# Mutating an antibody Fv against a DUF4286 family protein

The target is a bacterial protein of the DUF4286 family, and the sequence used here may be one domain of it.

Target sequence: MTEARGLLLVMIDIEPEHEEEFNRWYDEEHLPERLHCAGFLNARRFVAVEGSPKYLAIYELESAAVLEDEAYKRIEPPSTWTTRISRHFVSSLRNVYVEITPPPAPEPPVAQRP

The binder is an antibody Fv, numbered sequentially along each chain.

Starting design: VH: EVQLQESGPSLVKPSQTLSLTCSVTGDDITYFSWSWIRKFPGNKLEYMGYIDYRGDTYYHPSLKSRISITRDTSKNQYYLQLNSVTTEDTATYYCASGLPYVWGAGTTVTVSS VL: DIVLTQSPATLSVTPGDSVSLSCRASQSVGSSLHWYQQKSHESPRLLIKYADSLGSGIPSRFSGSGSGTDFTLSINSVETEDFGMYFCQQGRNQRTTFGGGTKLEIK

Computed backbone of the complex, before any changes:
Amino acid sequence: MTEARGLLLVMIDIEPEHEEEFNRWYDEEHLPERLHCAGFLNARRFVAVEGSPKYLAIYELESAAVLEDEAYKRIEPPSTWTTRISRHFVSSLRNVYVEITPPPAPEPPVAQRP
Amino acid sequence: EVQLQESGPSLVKPSQTLSLTCSVTGDDITYFSWSWIRKFPGNKLEYMGYIDYRGDTYYHPSLKSRISITRDTSKNQYYLQLNSVTTEDTATYYCASGLPYVWGAGTTVTVSS
Amino acid sequence: DIVLTQSPATLSVTPGDSVSLSCRASQSVGSSLHWYQQKSHESPRLLIKYADSLGSGIPSRFSGSGSGTDFTLSINSVETEDFGMYFCQQGRNQRTTFGGGTKLEIK
Repeated sequence: MTEARGLLLVMIDIEPEHEEEFNRWYDEEHLPERLHCAGFLNARRFVAVEGSPKYLAIYELESAAVLEDEAYKRIEPPSTWTTRISRHFVSSLRNVYVEITPPPAPEPPVAQRP
Repeated sequence: EVQLQESGPSLVKPSQTLSLTCSVTGDDITYFSWSWIRKFPGNKLEYMGYIDYRGDTYYHPSLKSRISITRDTSKNQYYLQLNSVTTEDTATYYCASGLPYVWGAGTTVTVSS
Repeated sequence: DIVLTQSPATLSVTPGDSVSLSCRASQSVGSSLHWYQQKSHESPRLLIKYADSLGSGIPSRFSGSGSGTDFTLSINSVETEDFGMYFCQQGRNQRTTFGGGTKLEIK
């Protein structure tokens, strides 16, 4: 049985004088740390050309339940760097979603292999 | 701006321990993961291991019996020890932070009698 | 380990040519593929992060594309300062790996 795909969405506005450090923190520590957890399928970051918050991160998850796994719980407590940089967030939003459009039929043979 | 600088001997005899220091400026080493990578003659890069912001280490299995990575947070430095070196350990050694890496300047170590 | 295969091993070009360098992963790395340049006697320099995002201070003649297993670094109108080694690296796993490199040299 395949659970629905999950999505972790994070949006952040950062104080401008801390923006360079914020982008370094995301690219060098925060995003790879999440990607190394089992069930994190992909991660992408975006900068707004219109609207706010200015920064968006999207993580594709095998399912929303991934966030309850021990791998994620081990890295969920903030690092020293996360603690420092998060003091400079002007606003933030963190939402977890489940996919409601049907996924494409599985091609690979794991569960359905003849 | 984070800057990394390797230091240590340029020549080490076989069977000895290679010891290198990475001096970090521009940020506190408790904020990143800190890696050692080496480049062999012939331009092959090999990831060796890292120490993370908690002080936990991860080593490439091929080196696990010989490698040690440690840090001194009061000096803002981290260290590589590679035991029982042979001429095959001749390489340029880099410290690096984060992922994707920000690289140090590199230091060339020759293992020779 | 995820094996990264770079091709060609050597690419000989005249300044002004446009070129593409290939990196192929043995299994999907999503977008976690980075490109570095290393000139003689220098440390590696980040060119492209996360498949297609230009590194800080990198000229716009460099670009990256791809996802999953097939990745390309493109250099539009090669300049003489661009000659050197190019490496790809996957960051999908803690046990990161590098490609064997492509040497870009003057024809």

The site is mostly helical, with acidic D27, E28, E29 and E33 alongside L31, P32, L35 and H36, plus T80, W81 and R84. Loop residues F40 and S79 and strand residue L41 complete it. Binder residues are marked VH or VL; unmarked residues are the target's.

All structures and binding effects here are computed, not measured. Each mutant is compared with the parent sequence, the best design so far.

## Mutant 1

The mutations are Y to Q at VH position 31, Y to L at VH 53 and S to T at VL 31. VH Y31 rests on T80, W81 and R84, VH Y53 lies against E29 and S79 and hydrogen-bonds to E33, and VL S31 bonds to N42 and R44.

Together they weaken the predicted interaction. No reliable bound structure emerges; losing both aromatic rings may be responsible.

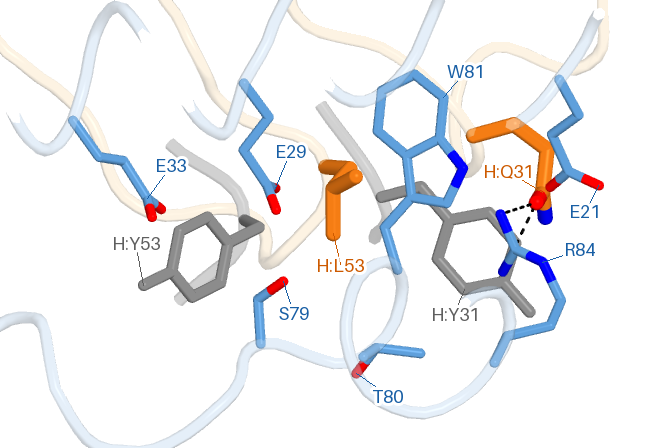
VH Y53L and Y31Q near E29, E33, T80 and W81, with old side chains gray, new ones orange and target residues blue. Dashes in these pictures mark polar contacts in a single prediction; the text goes by what most predictions agree on, which may be fewer bonds.

## Mutant 2

VH 30 goes from T to S, VL 93 from N to G and VL 94 from Q to G. VH T30 grazes T80, while VL N93 brushes H36 and VL Q94 packs against it.

Predicted affinity falls, and the binding mode is uncertain. Adjacent glycines may leave CDR-L3 too flexible.

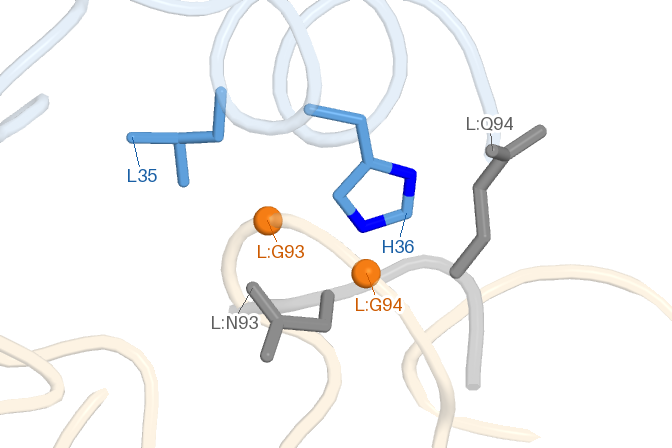
VL N93G and Q94G near L35 and H36, overlaid on the parent's pose.

## Mutant 3

This mutant has Y to K at VH 31, F to R at VH 32 and S to T at VL 32. Both CDR-H1 rings contact W81, VH F32 also meets R24, and VL S32 skims L35.

My read is a predicted loss in affinity, with no dependable pose. Positive charges may be unwelcome beside R24 and R84.

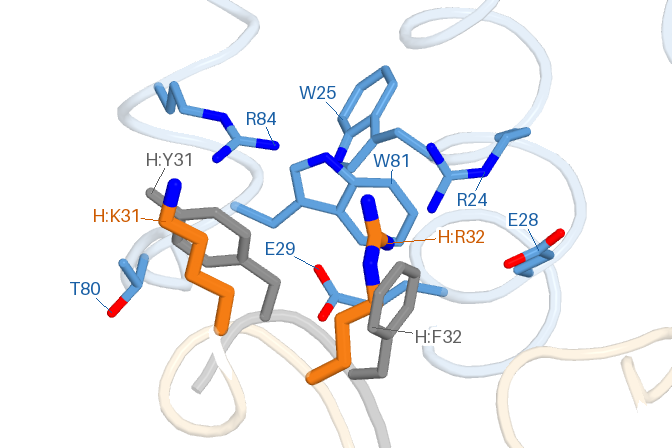
VH Y31K and F32R near R24, W81 and R84, overlaid on the parent's pose.

## Mutant 4

The changes are Y to R at VH 53, L to H at VH 99 and G to T at VL 91. VH Y53 contacts E29, E33 and S79, VH L99 sits on P32, and the VL G91 backbone bonds to H36.

Modelled association is disfavored relative to the parent sequence. Without a trustworthy placement, contacts offer no explanation.

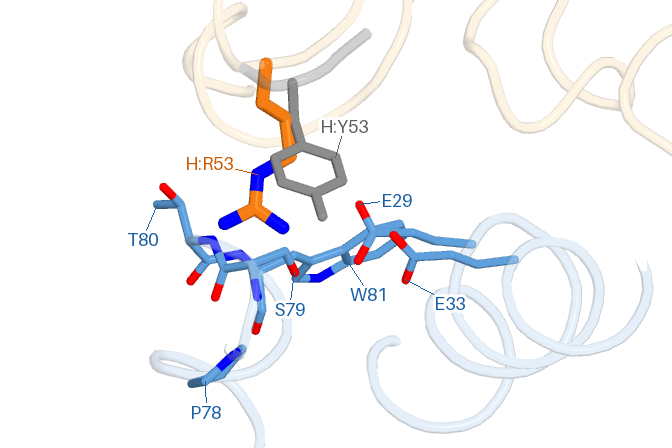
VH Y53R near E29, E33 and S79, overlaid on the parent's pose.

## Mutant 5

The only mutation is N to Y at VL 93, a CDR-L3 residue that just brushes H36.

It is predicted to be strongly affinity-enhancing and is carried forward. The tyrosine also only brushes H36. VH T30 gains a backbone hydrogen bond to T80, while VH Y31 loses its bond to R84 and VH Y53 and VH R54 lose theirs to E33. These contacts do not explain the gain.

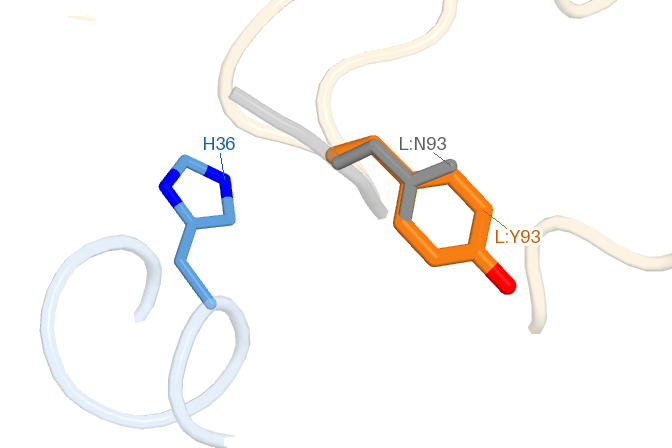
VL N93Y beside H36.

## Mutant 6

VH 30 goes from T to N, VH 98 from G to K and VL 92 from R to K. The VH T30 backbone bonds to T80, VH G98 grazes E28, and VL R92 hydrogen-bonds to the backbone of L35 and F40.

The computed binding call is much weaker, with the pose unresolved. Lysine keeps arginine's charge but may be unable to bridge the same backbone groups.

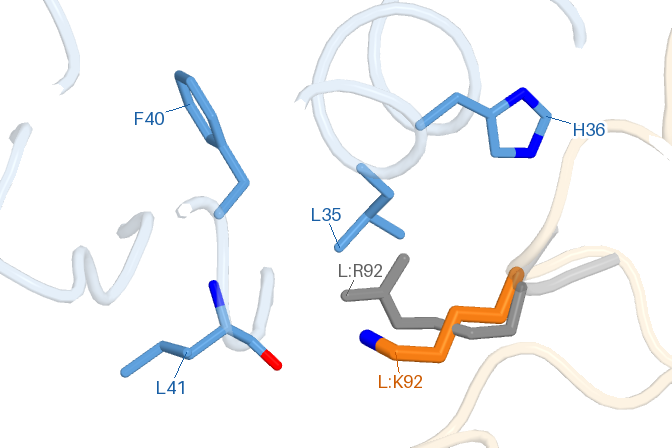
VL R92K near L35 and F40, overlaid on the parent's pose.

## Mutant 7

The mutations are D to N at VH 52, R to Y at VL 92 and Y to G at VL 93. VH D52 has no steady contact, VL R92 holds the L35 and F40 backbone, and VL Y93 skims H36.

The combination greatly weakens the predicted interaction and yields no convincing complex. Removing both the arginine and the recently adopted tyrosine is a plausible cause.

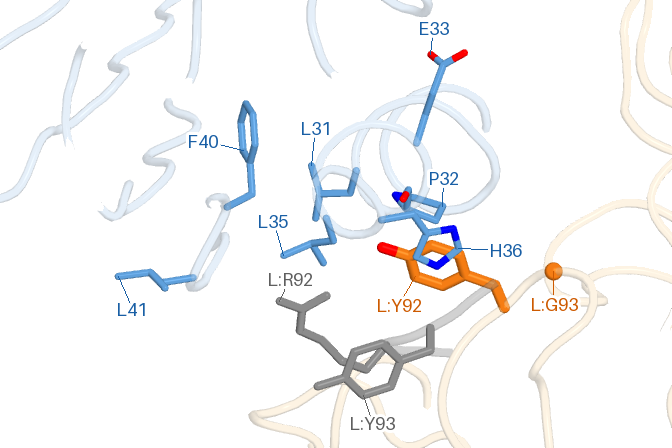
VL R92Y and Y93G near L35, H36 and F40, overlaid on the parent's pose.

## Mutant 8

This mutant has Y to V at VH 31, L to K at VH 99 and Y to F at VL 50. VH Y31 lies on T80 and R84, and VH L99 shares a backbone bond with E28. VL Y50 covers D27 and L31 and bonds to the D27 backbone.

Expected affinity drops sharply, and the pose is uncertain. Phenylalanine lacks tyrosine's hydrogen-bonding hydroxyl, but its share of the loss cannot be separated out.

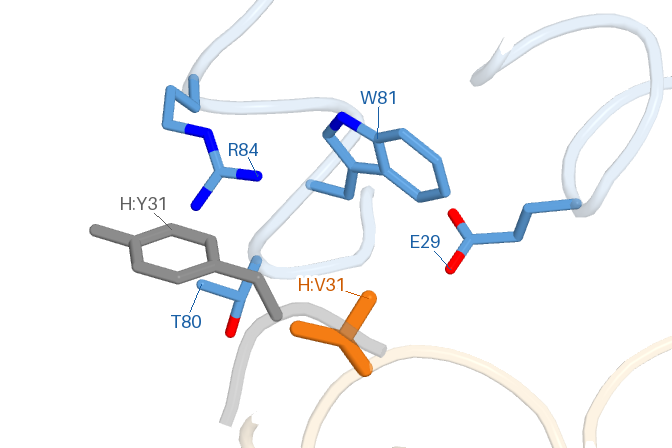
VH Y31V near T80, W81 and R84.

## Mutant 9

The mutation is S to Y at VH 33, a CDR-H1 position without steady target contact.

I read this as a predicted loss in affinity. The tyrosine packs against E33 and hydrogen-bonds to it, and VH Y31 and VH Y53 recover contacts. However, VH D27 loses a salt bridge to R84 and VH T30 its bond to T80, which may outweigh the additions.

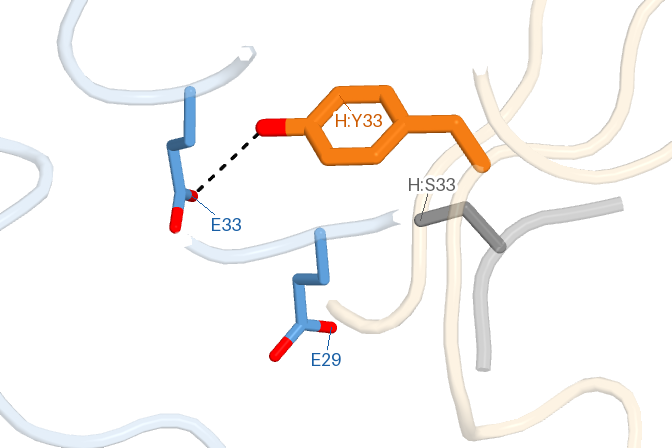
VH S33Y near E29 and E33.

## Mutant 10

VL 50 goes from Y to N. This CDR-L2 tyrosine covers D27 and L31 and bonds to the D27 backbone.

Modelled association is heavily disfavored, and no reliable pose remains. Asparagine can hydrogen-bond, but is probably too short and polar to replace the ring.

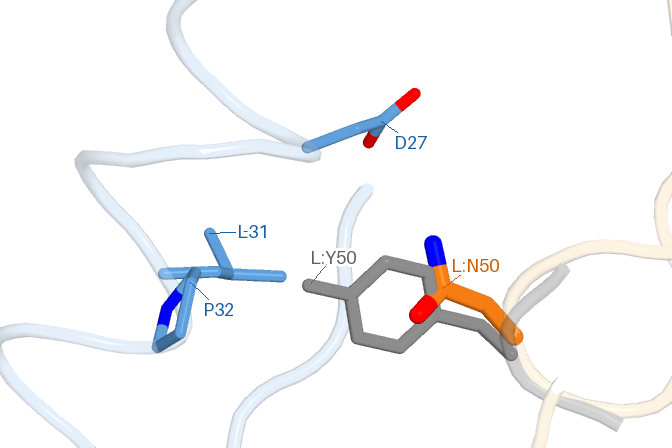
VL Y50N near D27, L31 and P32, overlaid on the parent's pose.

## Mutant 11

S to Y at VH 33 comes with Y to A at VH 101 and G to I at VL 91. Neither VH residue steadily touches the target, and VL G91 bonds to H36 through its backbone.

The set is predicted to enhance affinity and becomes the parent sequence. VL I91 keeps the backbone bond and adds nonpolar packing on P32. VH Y33 lies against E29 and E33, bonding to the latter, and VH A101 grazes E28. Since VH Y33 alone fared worse, the gain presumably needs one or both companions.

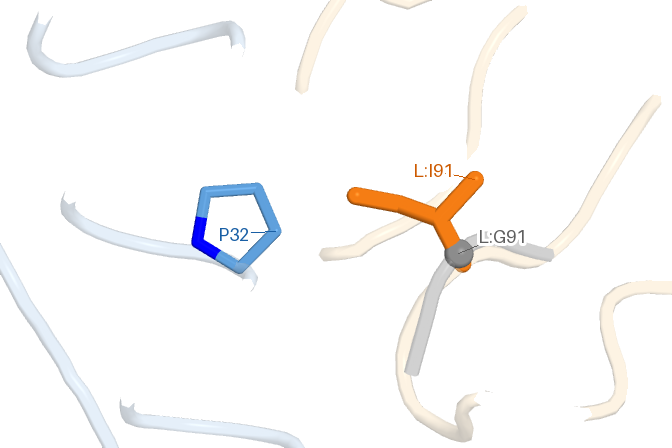
VL G91I beside P32.

## Mutant 12

The mutation is Y to I at VH 31, where the ring spans T80, W81 and R84.

The computed binding call is weaker. Isoleucine retains T80 and W81 but misses R84, and VH T30 loses its bond to T80. A long aromatic side chain seems to span this patch better.

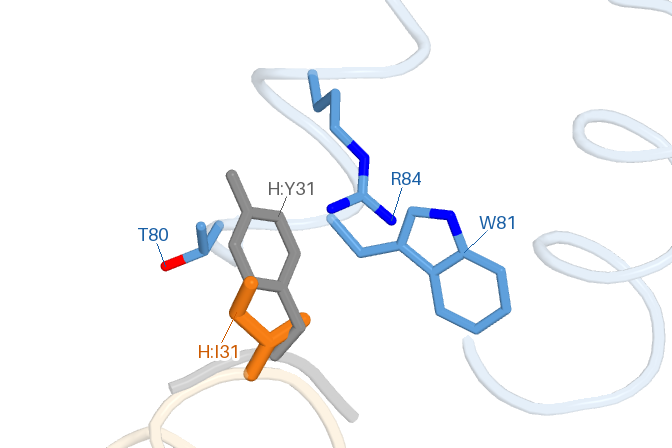
VH Y31I near T80, W81 and R84.

## Mutant 13

VH 32 goes from F to V. The phenylalanine rests against W81.

This greatly weakens the predicted interaction. Valine still touches W81, adding E28 packing and a backbone bond to E29, and salt bridges form elsewhere. Yet VH T30 loses its T80 bond, VH Y33 its E33 packing and VL I91 its P32 packing. The ring may keep the whole interface seated.

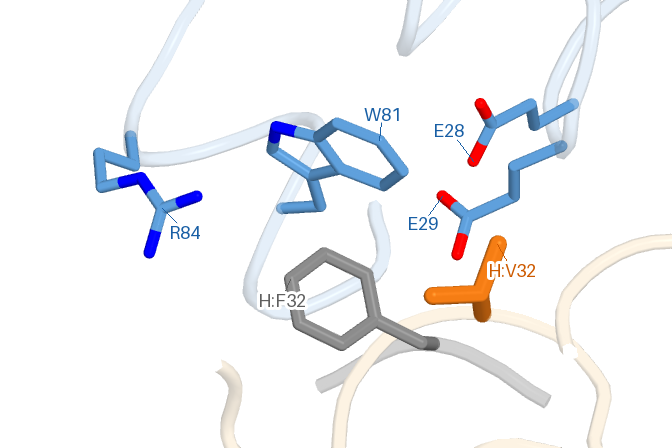
VH F32V near E28, E29 and W81.

## Mutant 14

The changes are R to S at VH 54, G to Y at VH 98 and Y to W at VL 50. VH R54 sits near the like-charged R74, VH G98 grazes E28, and VL Y50 covers D27 and L31.

Predicted affinity improves, and all three are carried forward. VL W50 keeps the D27 backbone bond and extends its packing to P32 and L35. VH Y98 lies on E29 and P32, while VH S54 makes no steady contact. Broader packing and less repulsion could both contribute.

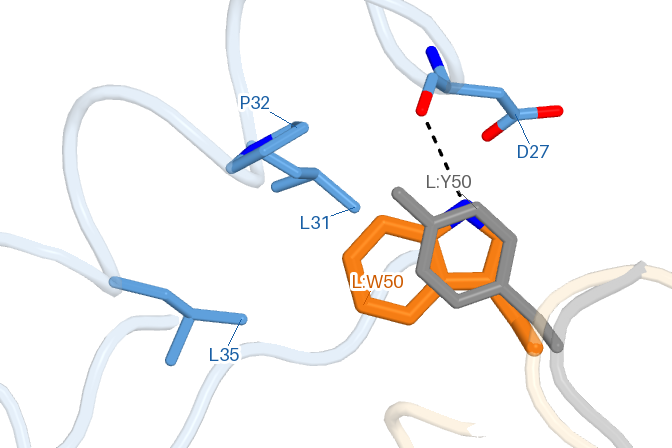
VL Y50W with D27, L31, P32 and L35.

## Mutant 15

VL takes S to Y at 31, W to Y at 50 and R to Y at 92. VL S31 now lacks steady contact, VL W50 stretches from D27 to L35, and VL R92 bonds to the L35 and F40 backbone.

My read is a large predicted loss. VL Y31 packs against N42 and R44, and VL Y92 against F40 and L41. But the arginine's bonds disappear and VL Y50 misses P32 and L35, which probably costs more than the new packing returns.

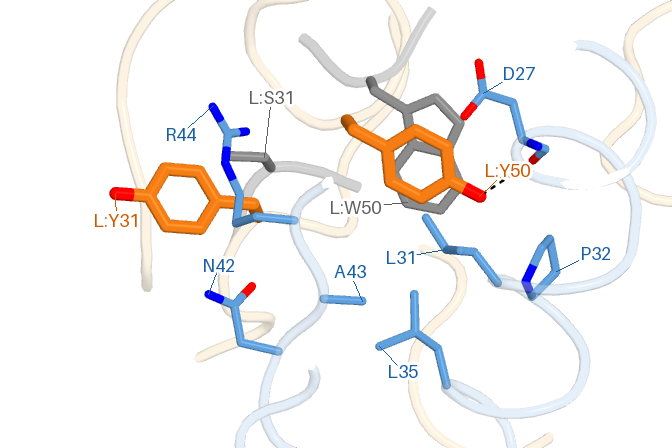
VL W50Y and S31Y near D27, L31, P32, L35, N42 and R44.

## Mutant 16

The mutations are L to W at VH 99, K to H at VL 49 and Q to H at VL 94. VH L99 sits on P32, framework residue VL K49 forms a salt bridge with D27, and VL Q94 skims H36.

Modelled association is strongly disfavored. VH W99 and VL H94 both pack against H36, but VL H49 touches D27 without a salt bridge, and the bridge from VH D27 to R84 goes too. Losing these charge pairs may explain the drop.

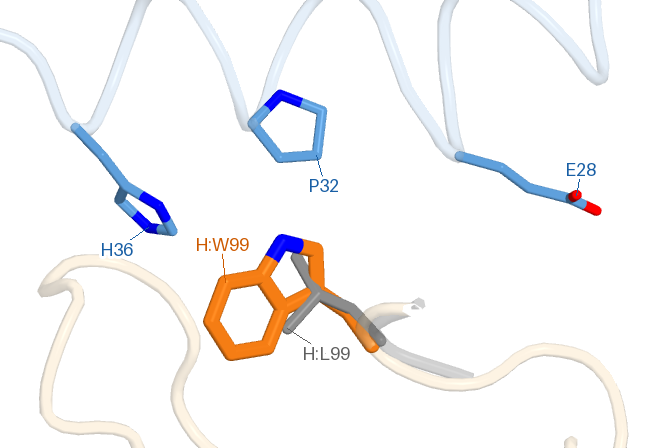
VH L99W near E28, P32 and H36.

## What the target wants from a binder

Mutant 14 is the best design overall, predicted to bind far better than the start, with a confidently modelled interface. It carries VH Y33, S54, Y98 and A101, and VL W50, I91 and Y93.

Final design: VH: EVQLQESGPSLVKPSQTLSLTCSVTGDDITYFYWSWIRKFPGNKLEYMGYIDYSGDTYYHPSLKSRISITRDTSKNQYYLQLNSVTTEDTATYYCASYLPAVWGAGTTVTVSS VL: DIVLTQSPATLSVTPGDSVSLSCRASQSVGSSLHWYQQKSHESPRLLIKWADSLGSGIPSRFSGSGSGTDFTLSINSVETEDFGMYFCQQIRYQRTTFGGGTKLEIK

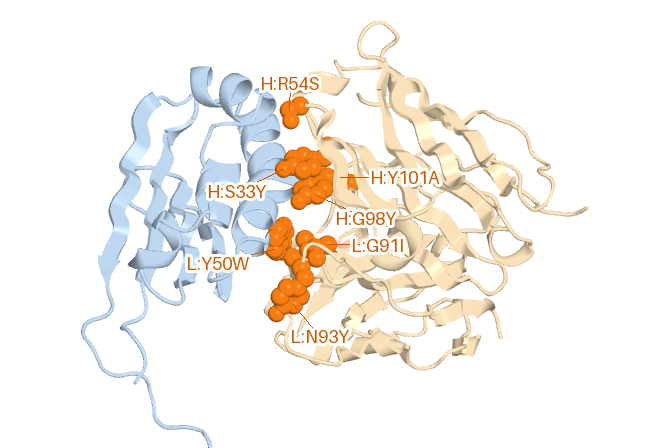
The final complex, with the target pale blue, the binder pale orange and side chains changed from the start as orange spheres.

The predictions favor broad packing along the helix from D27 to H36. The best design uses a large hydrogen-bonding aromatic at VL 50, nonpolar VH L99 over P32, and tyrosines at VH 33 and VH 98 against E29. Several of these arrived in groups, so their individual worth is uncertain. Single mutations support tyrosine at VL 93, near H36, and aromatics at VH 31 and VH 32 for the T80, W81 and R84 patch.

The favored polar anchors are VL R92 on the L35 and F40 backbone, VL K49 paired with target D27, and VH D27 paired with target R84. Avoid shrinking the rings at VH 31, VH 32 or VL 50, and be wary of trading these anchors for extra packing: new contacts often accompany weaker predicted binding when established ones are lost.